The starting design is a 77-residue helical minibinder against HspR, the transcriptional repressor of the DnaK operon in Actinomycetes.

Target sequence: MTSHHLPVRVARADLTATAVAAGIHPDTLRKFVELGLVTAHVDTSGRLWFARTVPARVHTIVRLHSDLAVNYAGIALVLDLLARIEQLEQHRTIRLEGDTPWT

Starting binder sequence: SSYRELLESPEVKRNAEEFIDIAREARREGKSREETIELLAEAVEGMYDDPEDKKKAKSSARRIYELVDRILKLLEQ

The binder's fourth helix lays Ile64, Leu67, Val68, Ile71, Leu74 and Leu75 along a helical, hydrophobic stretch of the target formed by Leu77, Val78, Leu81, Leu82, Ile85 and Leu88. Its second and third helices meet part of that surface, and its first reaches target Val33 and Leu35. Salt bridges join binder Glu17 to target Arg84 and binder Arg70 to target Glu89. All structures and effects here are computed rather than measured, with each outcome resting on a score for the predicted interface.

The first mutant, Q77W, is predicted to be tolerated, with no real change. Binder Gln77, at the chain's end, only grazes target Arg92, and the tryptophan finds no lasting partner as the pose shifts. The starting design remains the running best.

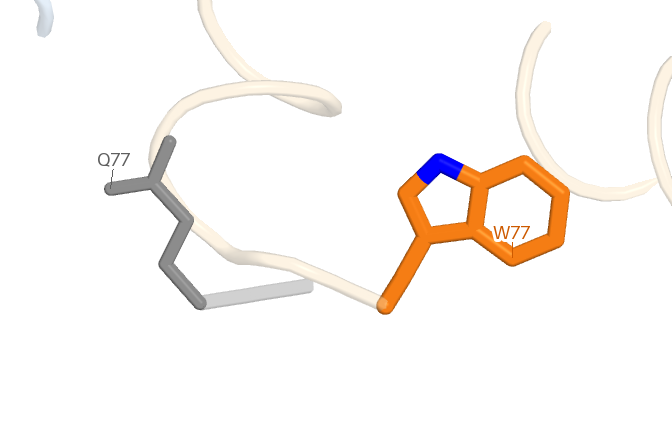
Q77W with the old binder laid onto the new pose, the old side chain gray and the new one orange; target residues, blue in close-ups, are too distant to appear. Each close-up shows one of several predicted models, with close polar atoms joined by dashes; only those that persist from model to model count as bonds in the text.

I64R is predicted to weaken binding greatly. Binder Ile64 rests against target Leu77, and with arginine there the binder cannot be placed reliably. A charged group is probably hard to accommodate on this nonpolar surface, and isoleucine stays.

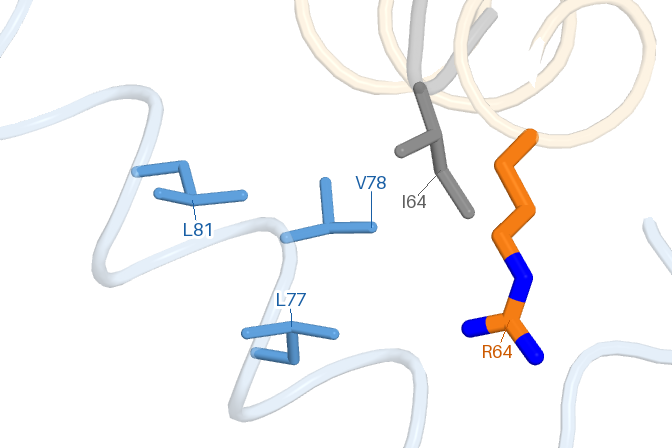
I64R beside target Leu77, Val78 and Leu81.

F19V is about level with the running best by the score. The pose moves, but valine touches target Leu77 as binder Phe19 does, suggesting that this contact does not need an aromatic ring. The mutation is not carried forward.

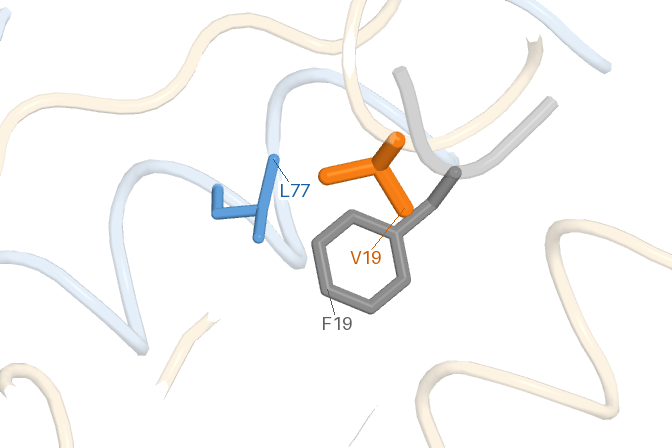
F19V beside target Leu77.

Together, A16W, Y48W and I71W are predicted to be severely damaging. In the running best, binder Ala16 sits against target Asp80 and Leu81, binder Tyr48 against target Val70 and Asn71, and binder Ile71 against target Leu81, Arg84 and Ile85. The mutant has no dependable pose. Three tryptophans may overcrowd the interface, though none can be blamed individually.

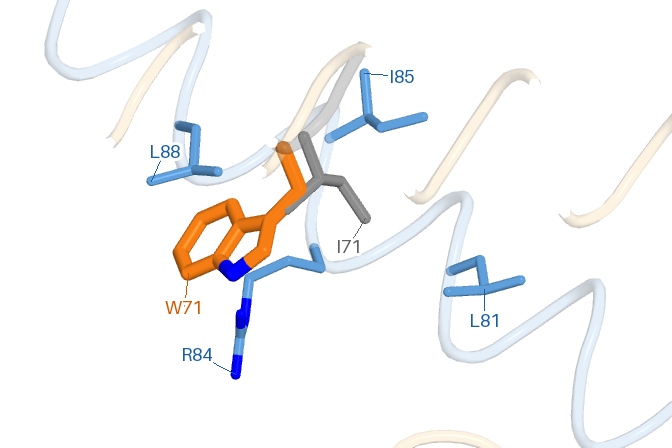
I71W laid onto the earlier pose, with target Leu81, Arg84, Ile85 and Leu88.

The mutant with A16L, I71V and L75K is far inferior by the score. It enlarges binder Ala16 and trims binder Ile71, both next to target Leu81, and puts a charge where binder Leu75 meets target Leu88. Any of these could spoil the hydrophobic fit, but the modelled complex is too uncertain to show how.

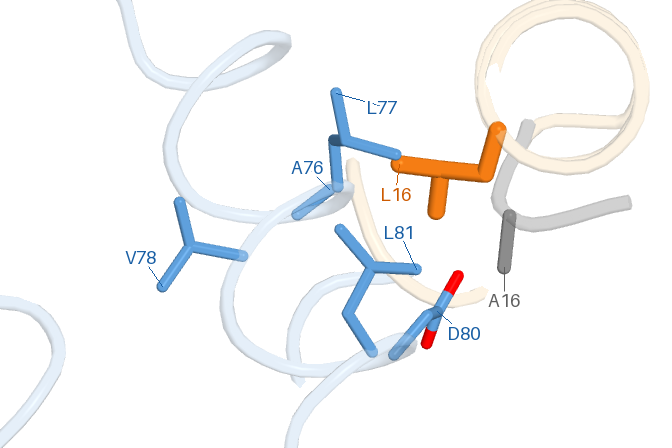
A16L laid onto the earlier pose, with target Ala76, Leu77, Val78, Asp80 and Leu81.

Combining L7I, E17W and D53T is predicted to weaken binding sharply. Beforehand, binder Leu7 contacts target Val33, binder Glu17 pairs with target Arg84, and binder Asp53 skims target Ala69. Afterwards no trustworthy pose emerges. Tryptophan cannot form the salt bridge, which is one possible cause.

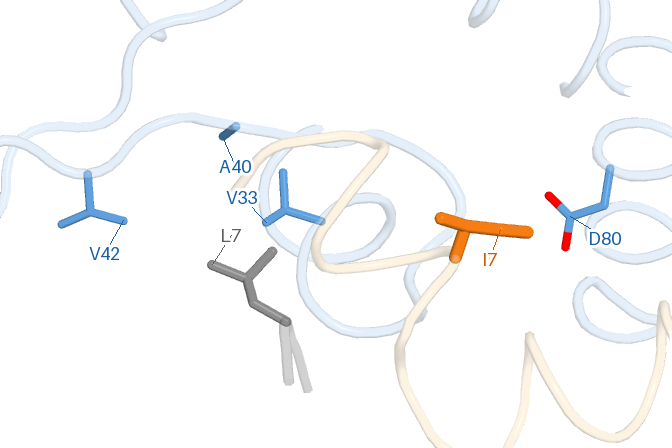
L7I laid onto the earlier pose, with target Val33, Ala40, Val42 and Asp80.

Y3L is predicted to be damaging. Binder Tyr3, in the first helix, makes only glancing contact with target Val33, yet the leucine mutant has no settled placement. So slight a contact does not explain the loss.

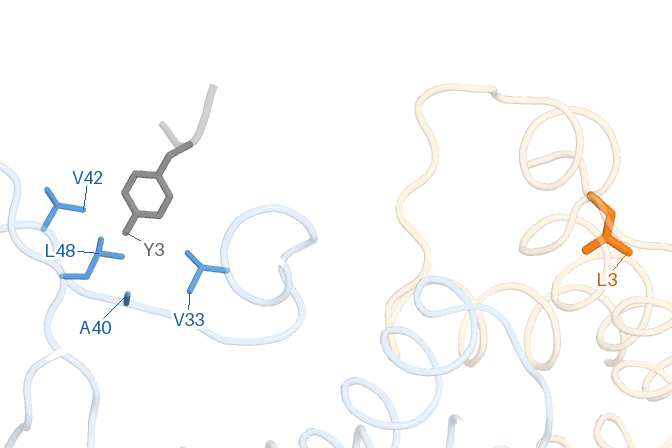
Y3L laid onto the earlier pose, with target Val33, Ala40, Val42 and Leu48.

By the score, L67Q is far inferior to the running best. Binder Leu67 nestles among target Val78, Leu81, Leu82 and Ile85, and with glutamine the docking becomes uncertain. These nonpolar side chains offer an amide no hydrogen-bond partners, so burying it is probably costly.

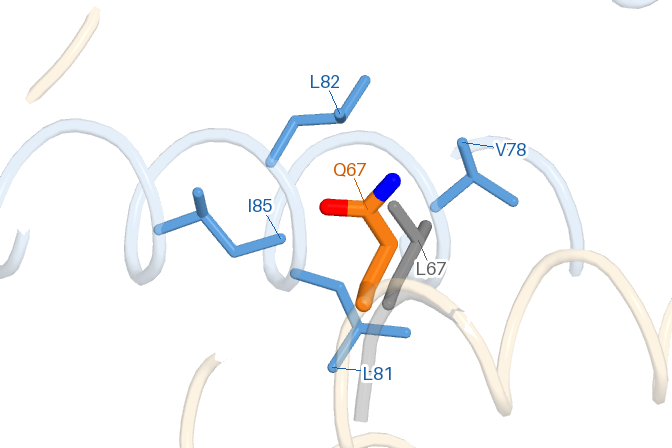
L67Q laid onto the earlier pose, with target Val78, Leu81, Leu82 and Ile85.

N15M, F19M and I71E are jointly predicted to be very damaging. In the running best, binder Asn15 brushes target Leu77, binder Phe19 leans on it, and binder Ile71 lies against target Leu81, Arg84 and Ile85. The mutant lacks a reliable pose. Glutamate in a largely hydrophobic site is a plausible cause, even with an arginine nearby, but its effect is not isolated.

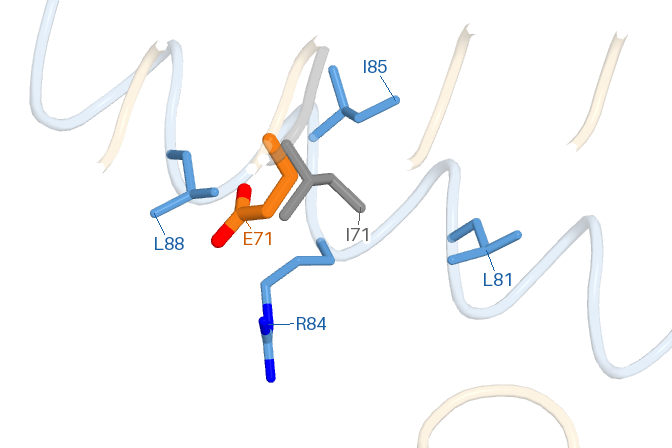
I71E laid onto the earlier pose, with target Leu81, Arg84, Ile85 and Leu88.

M47N is predicted to weaken binding. Binder Met47, in the third helix, covers target Ala73 and Leu77, whereas the asparagine mutant cannot be positioned with confidence. A shorter, polar side chain probably makes a poor cover for this nonpolar patch.

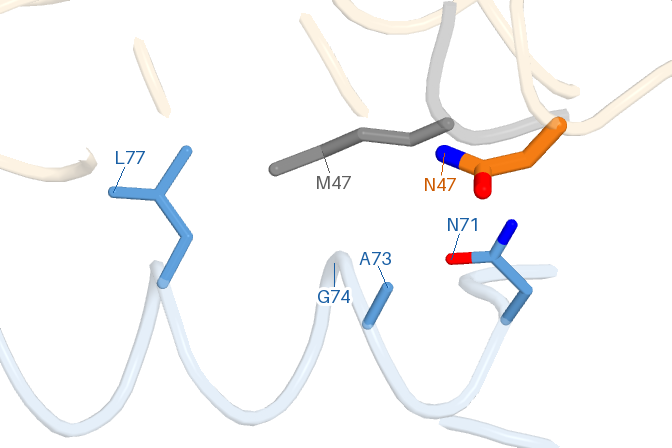
M47N near target Asn71, Ala73, Gly74 and Leu77.

With E17K, R70P and Q77M, the binder is much inferior by the score. The mutations remove the salt-bridge partners of target Arg84 and Glu89 and alter the terminal residue near target Arg92. Binder Arg70 also lies against target Ile85, and proline there could distort the fourth helix. No credible pose results, and these causes cannot be separated. The starting design is still the running best.

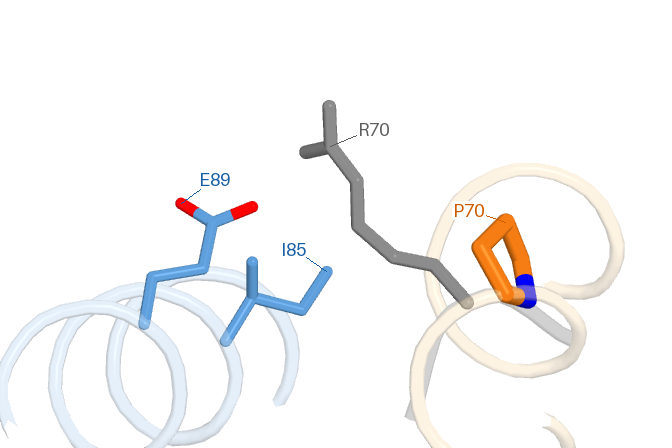
R70P laid onto the earlier pose, with target Ile85 and Glu89.

Together, S60N, R63V and L67Y are predicted to strengthen binding. All lie in the binder's fourth helix, and the pose shifts. Where binder Ser60 hardly reaches target Val70, asparagine rests on it and hydrogen-bonds to the backbone of target Ala69. Where binder Arg63 grazes target Leu68, valine sits against both target Leu68 and Val70. Binder Tyr67 keeps the leucine's contacts with target Val78, Leu81, Leu82 and Ile85. A closer fit around the target loop may contribute, though this mutant cannot apportion the credit. It becomes the running best, with all three mutations carried forward.

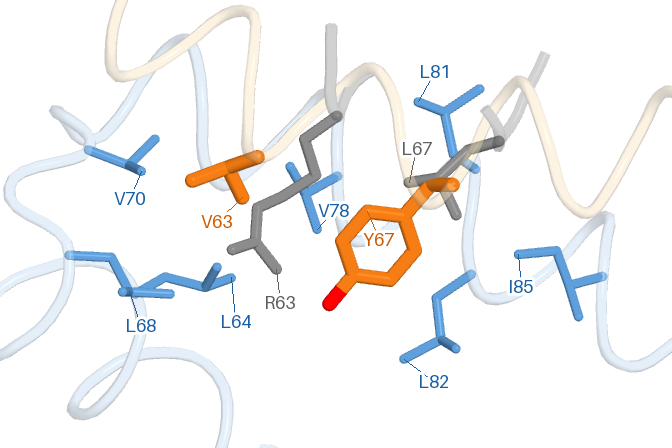
L67Y and R63V among target Leu64, Leu68, Val70, Val78, Leu81, Leu82 and Ile85.

On this background, D53S, Y67R and R70Q are predicted to be highly damaging. In the running best, binder Asp53 hydrogen-bonds to target Asn71, binder Tyr67 occupies the hydrophobic patch around target Leu81, and binder Arg70 pairs with target Glu89. The mutant's placement is unreliable. A buried charge, the loss of polar partners, or both could be responsible.

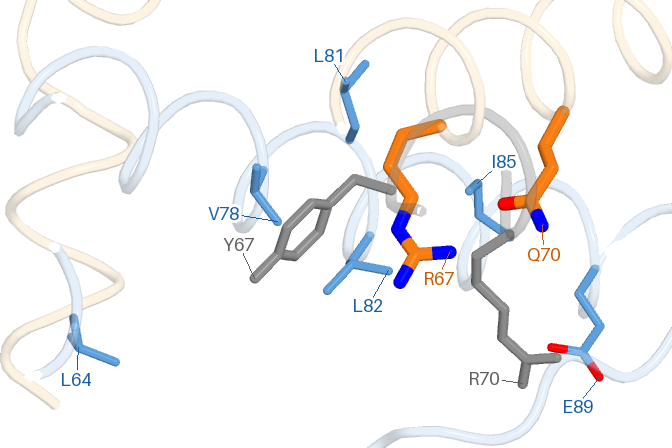
Y67R and R70Q with target Leu64, Val78, Leu81, Leu82, Ile85 and Glu89.

The combination of A16V, D53S and N60I is far inferior by the score. Binder Ala16 now only skirts target Leu77, Asp80 and Leu81, while binder Asp53 and Asn60 hydrogen-bond to the target loop at Asn71 and Ala69. The mutant yields no convincing pose. Disrupting those bonds may matter, but so may the bulkier valine.

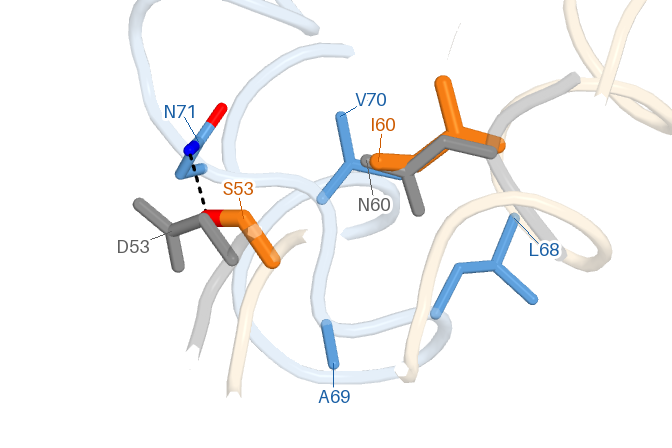
N60I and D53S beside target Leu68, Ala69, Val70 and Asn71.

L7E is predicted to leave binding essentially unchanged. Binder Leu7 lies against target Gly36 and Leu37 in the running best, and glutamate holds no steady contact. This first-helix contact therefore seems dispensable, but with nothing gained, leucine is kept.

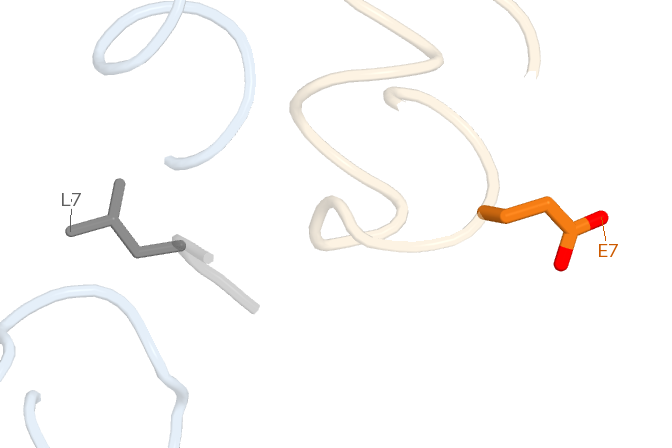
L7E with the old binder laid onto the new pose and no target residue near enough to draw.

N60S, a return to the starting residue, is inferior by the score. Binder Asn60 touches target Val70 and hydrogen-bonds to the backbone of target Ala69. Serine keeps the first contact and bonds to the backbone of target Asn71, while binder Ser59 takes over the bond to target Ala69. The comparison favors asparagine, which stays, although the exchanged contacts do not make the reason clear.

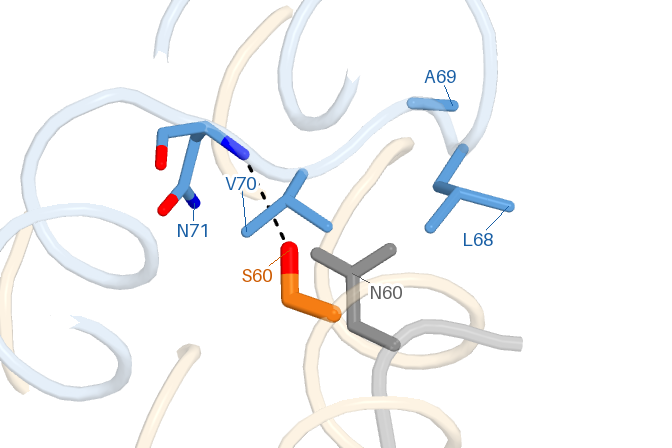
N60S beside target Leu68, Ala69, Val70 and Asn71.

Y48F is predicted to be advantageous. Binder Tyr48, in a loop, hydrogen-bonds to target Asn71 and contacts target Asn71, Ala73 and Gly74. Phenylalanine lies instead on target Ala73, Gly74 and Leu77. Nearby, binder Lys56 comes against target Asn71, and binder Asn60 hydrogen-bonds to that residue, giving up target Ala69 and Val70. Binder Asp53 loses its packing against target Asn71 but keeps its hydrogen bond. Removing the hydroxyl may free the ring to settle on nonpolar surface while other side chains engage the loop. This mutant becomes the running best.

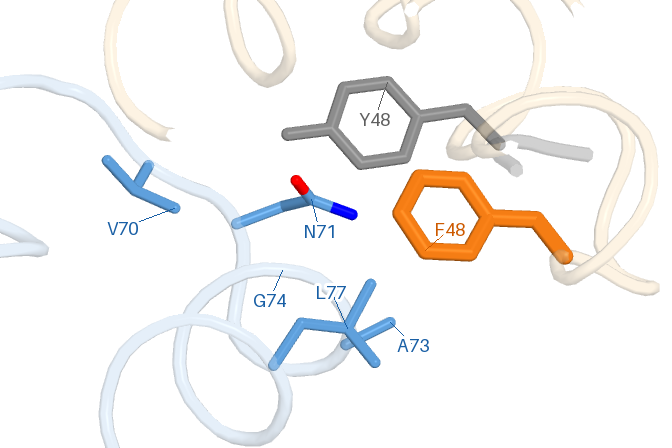
Y48F with target Val70, Asn71, Ala73, Gly74 and Leu77.

Y67L, which restores the starting leucine, is predicted to weaken binding greatly. Binder Tyr67 now reaches target Leu64 as well as target Val78, Leu81, Leu82 and Ile85, and leucine retains all but target Leu64. The pose shifts, bringing binder Asn60 onto target Val70 and binder Val63 onto target Val78, without making up the loss. The larger ring probably fills this site more completely, and tyrosine is retained.

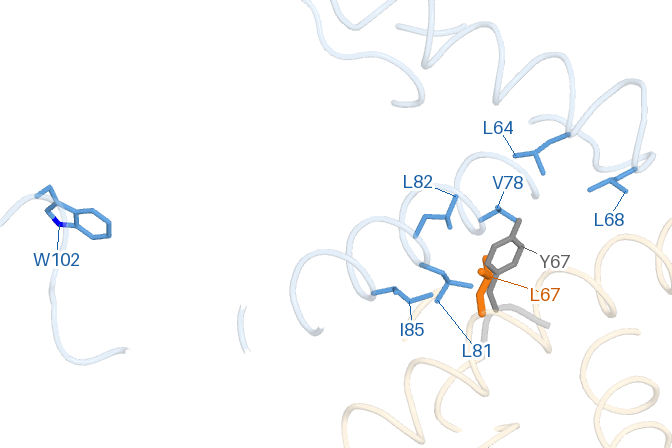
Y67L among target Leu64, Leu68, Val78, Leu81, Leu82, Ile85 and Trp102.

The best design overall carries Y48F, S60N, R63V and L67Y. It is far superior to the starting design by the score, and its interface is predicted with confidence.

Final binder sequence: SSYRELLESPEVKRNAEEFIDIAREARREGKSREETIELLAEAVEGMFDDPEDKKKAKSNARVIYEYVDRILKLLEQ

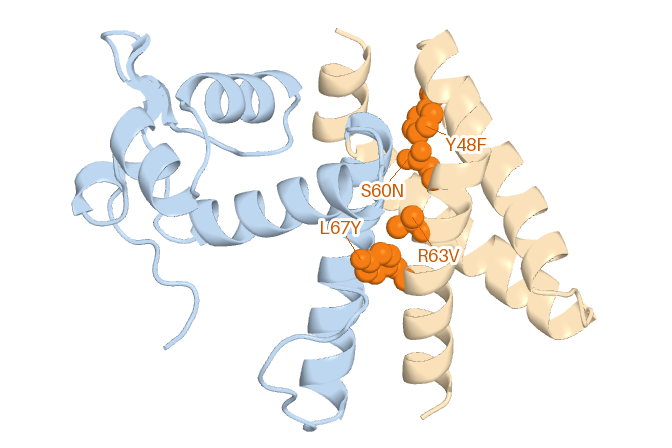
The whole final complex, with the target pale blue, the binder pale orange and side chains that differ from the start as orange spheres.

Against HspR, the predictions favor a continuous nonpolar face along the target helix from Leu77 to Leu88. Binder position 67 is central: tyrosine is preferred to leucine, and glutamine fares far worse than leucine. Binder Ile64 and Met47, both on target Leu77, are preferred to the charged or polar replacements tried, and at binder position 48 phenylalanine is preferred to tyrosine. Binder Val63, Val68, Ile71, Leu74 and Leu75 complete the hydrophobic face, though none is tested alone.

Around that face, the favored design offers polar partners. Binder Asn60, preferred to serine, joins binder Asp53 in hydrogen-bonding to target Asn71, while binder Glu17 and Arg70 pair with target Arg84 and Glu89. The evidence for those three charged binder residues comes only from combined mutations. Binder positions 7, 19 and 77 each tolerate the single mutation tried, whereas binder Tyr3 is better kept than exchanged for leucine. The predictions argue against placing charges or amides on the target's hydrophobic surface and, less directly, against crowding it with several tryptophans, removing the salt bridges or putting proline in the binder's fourth helix.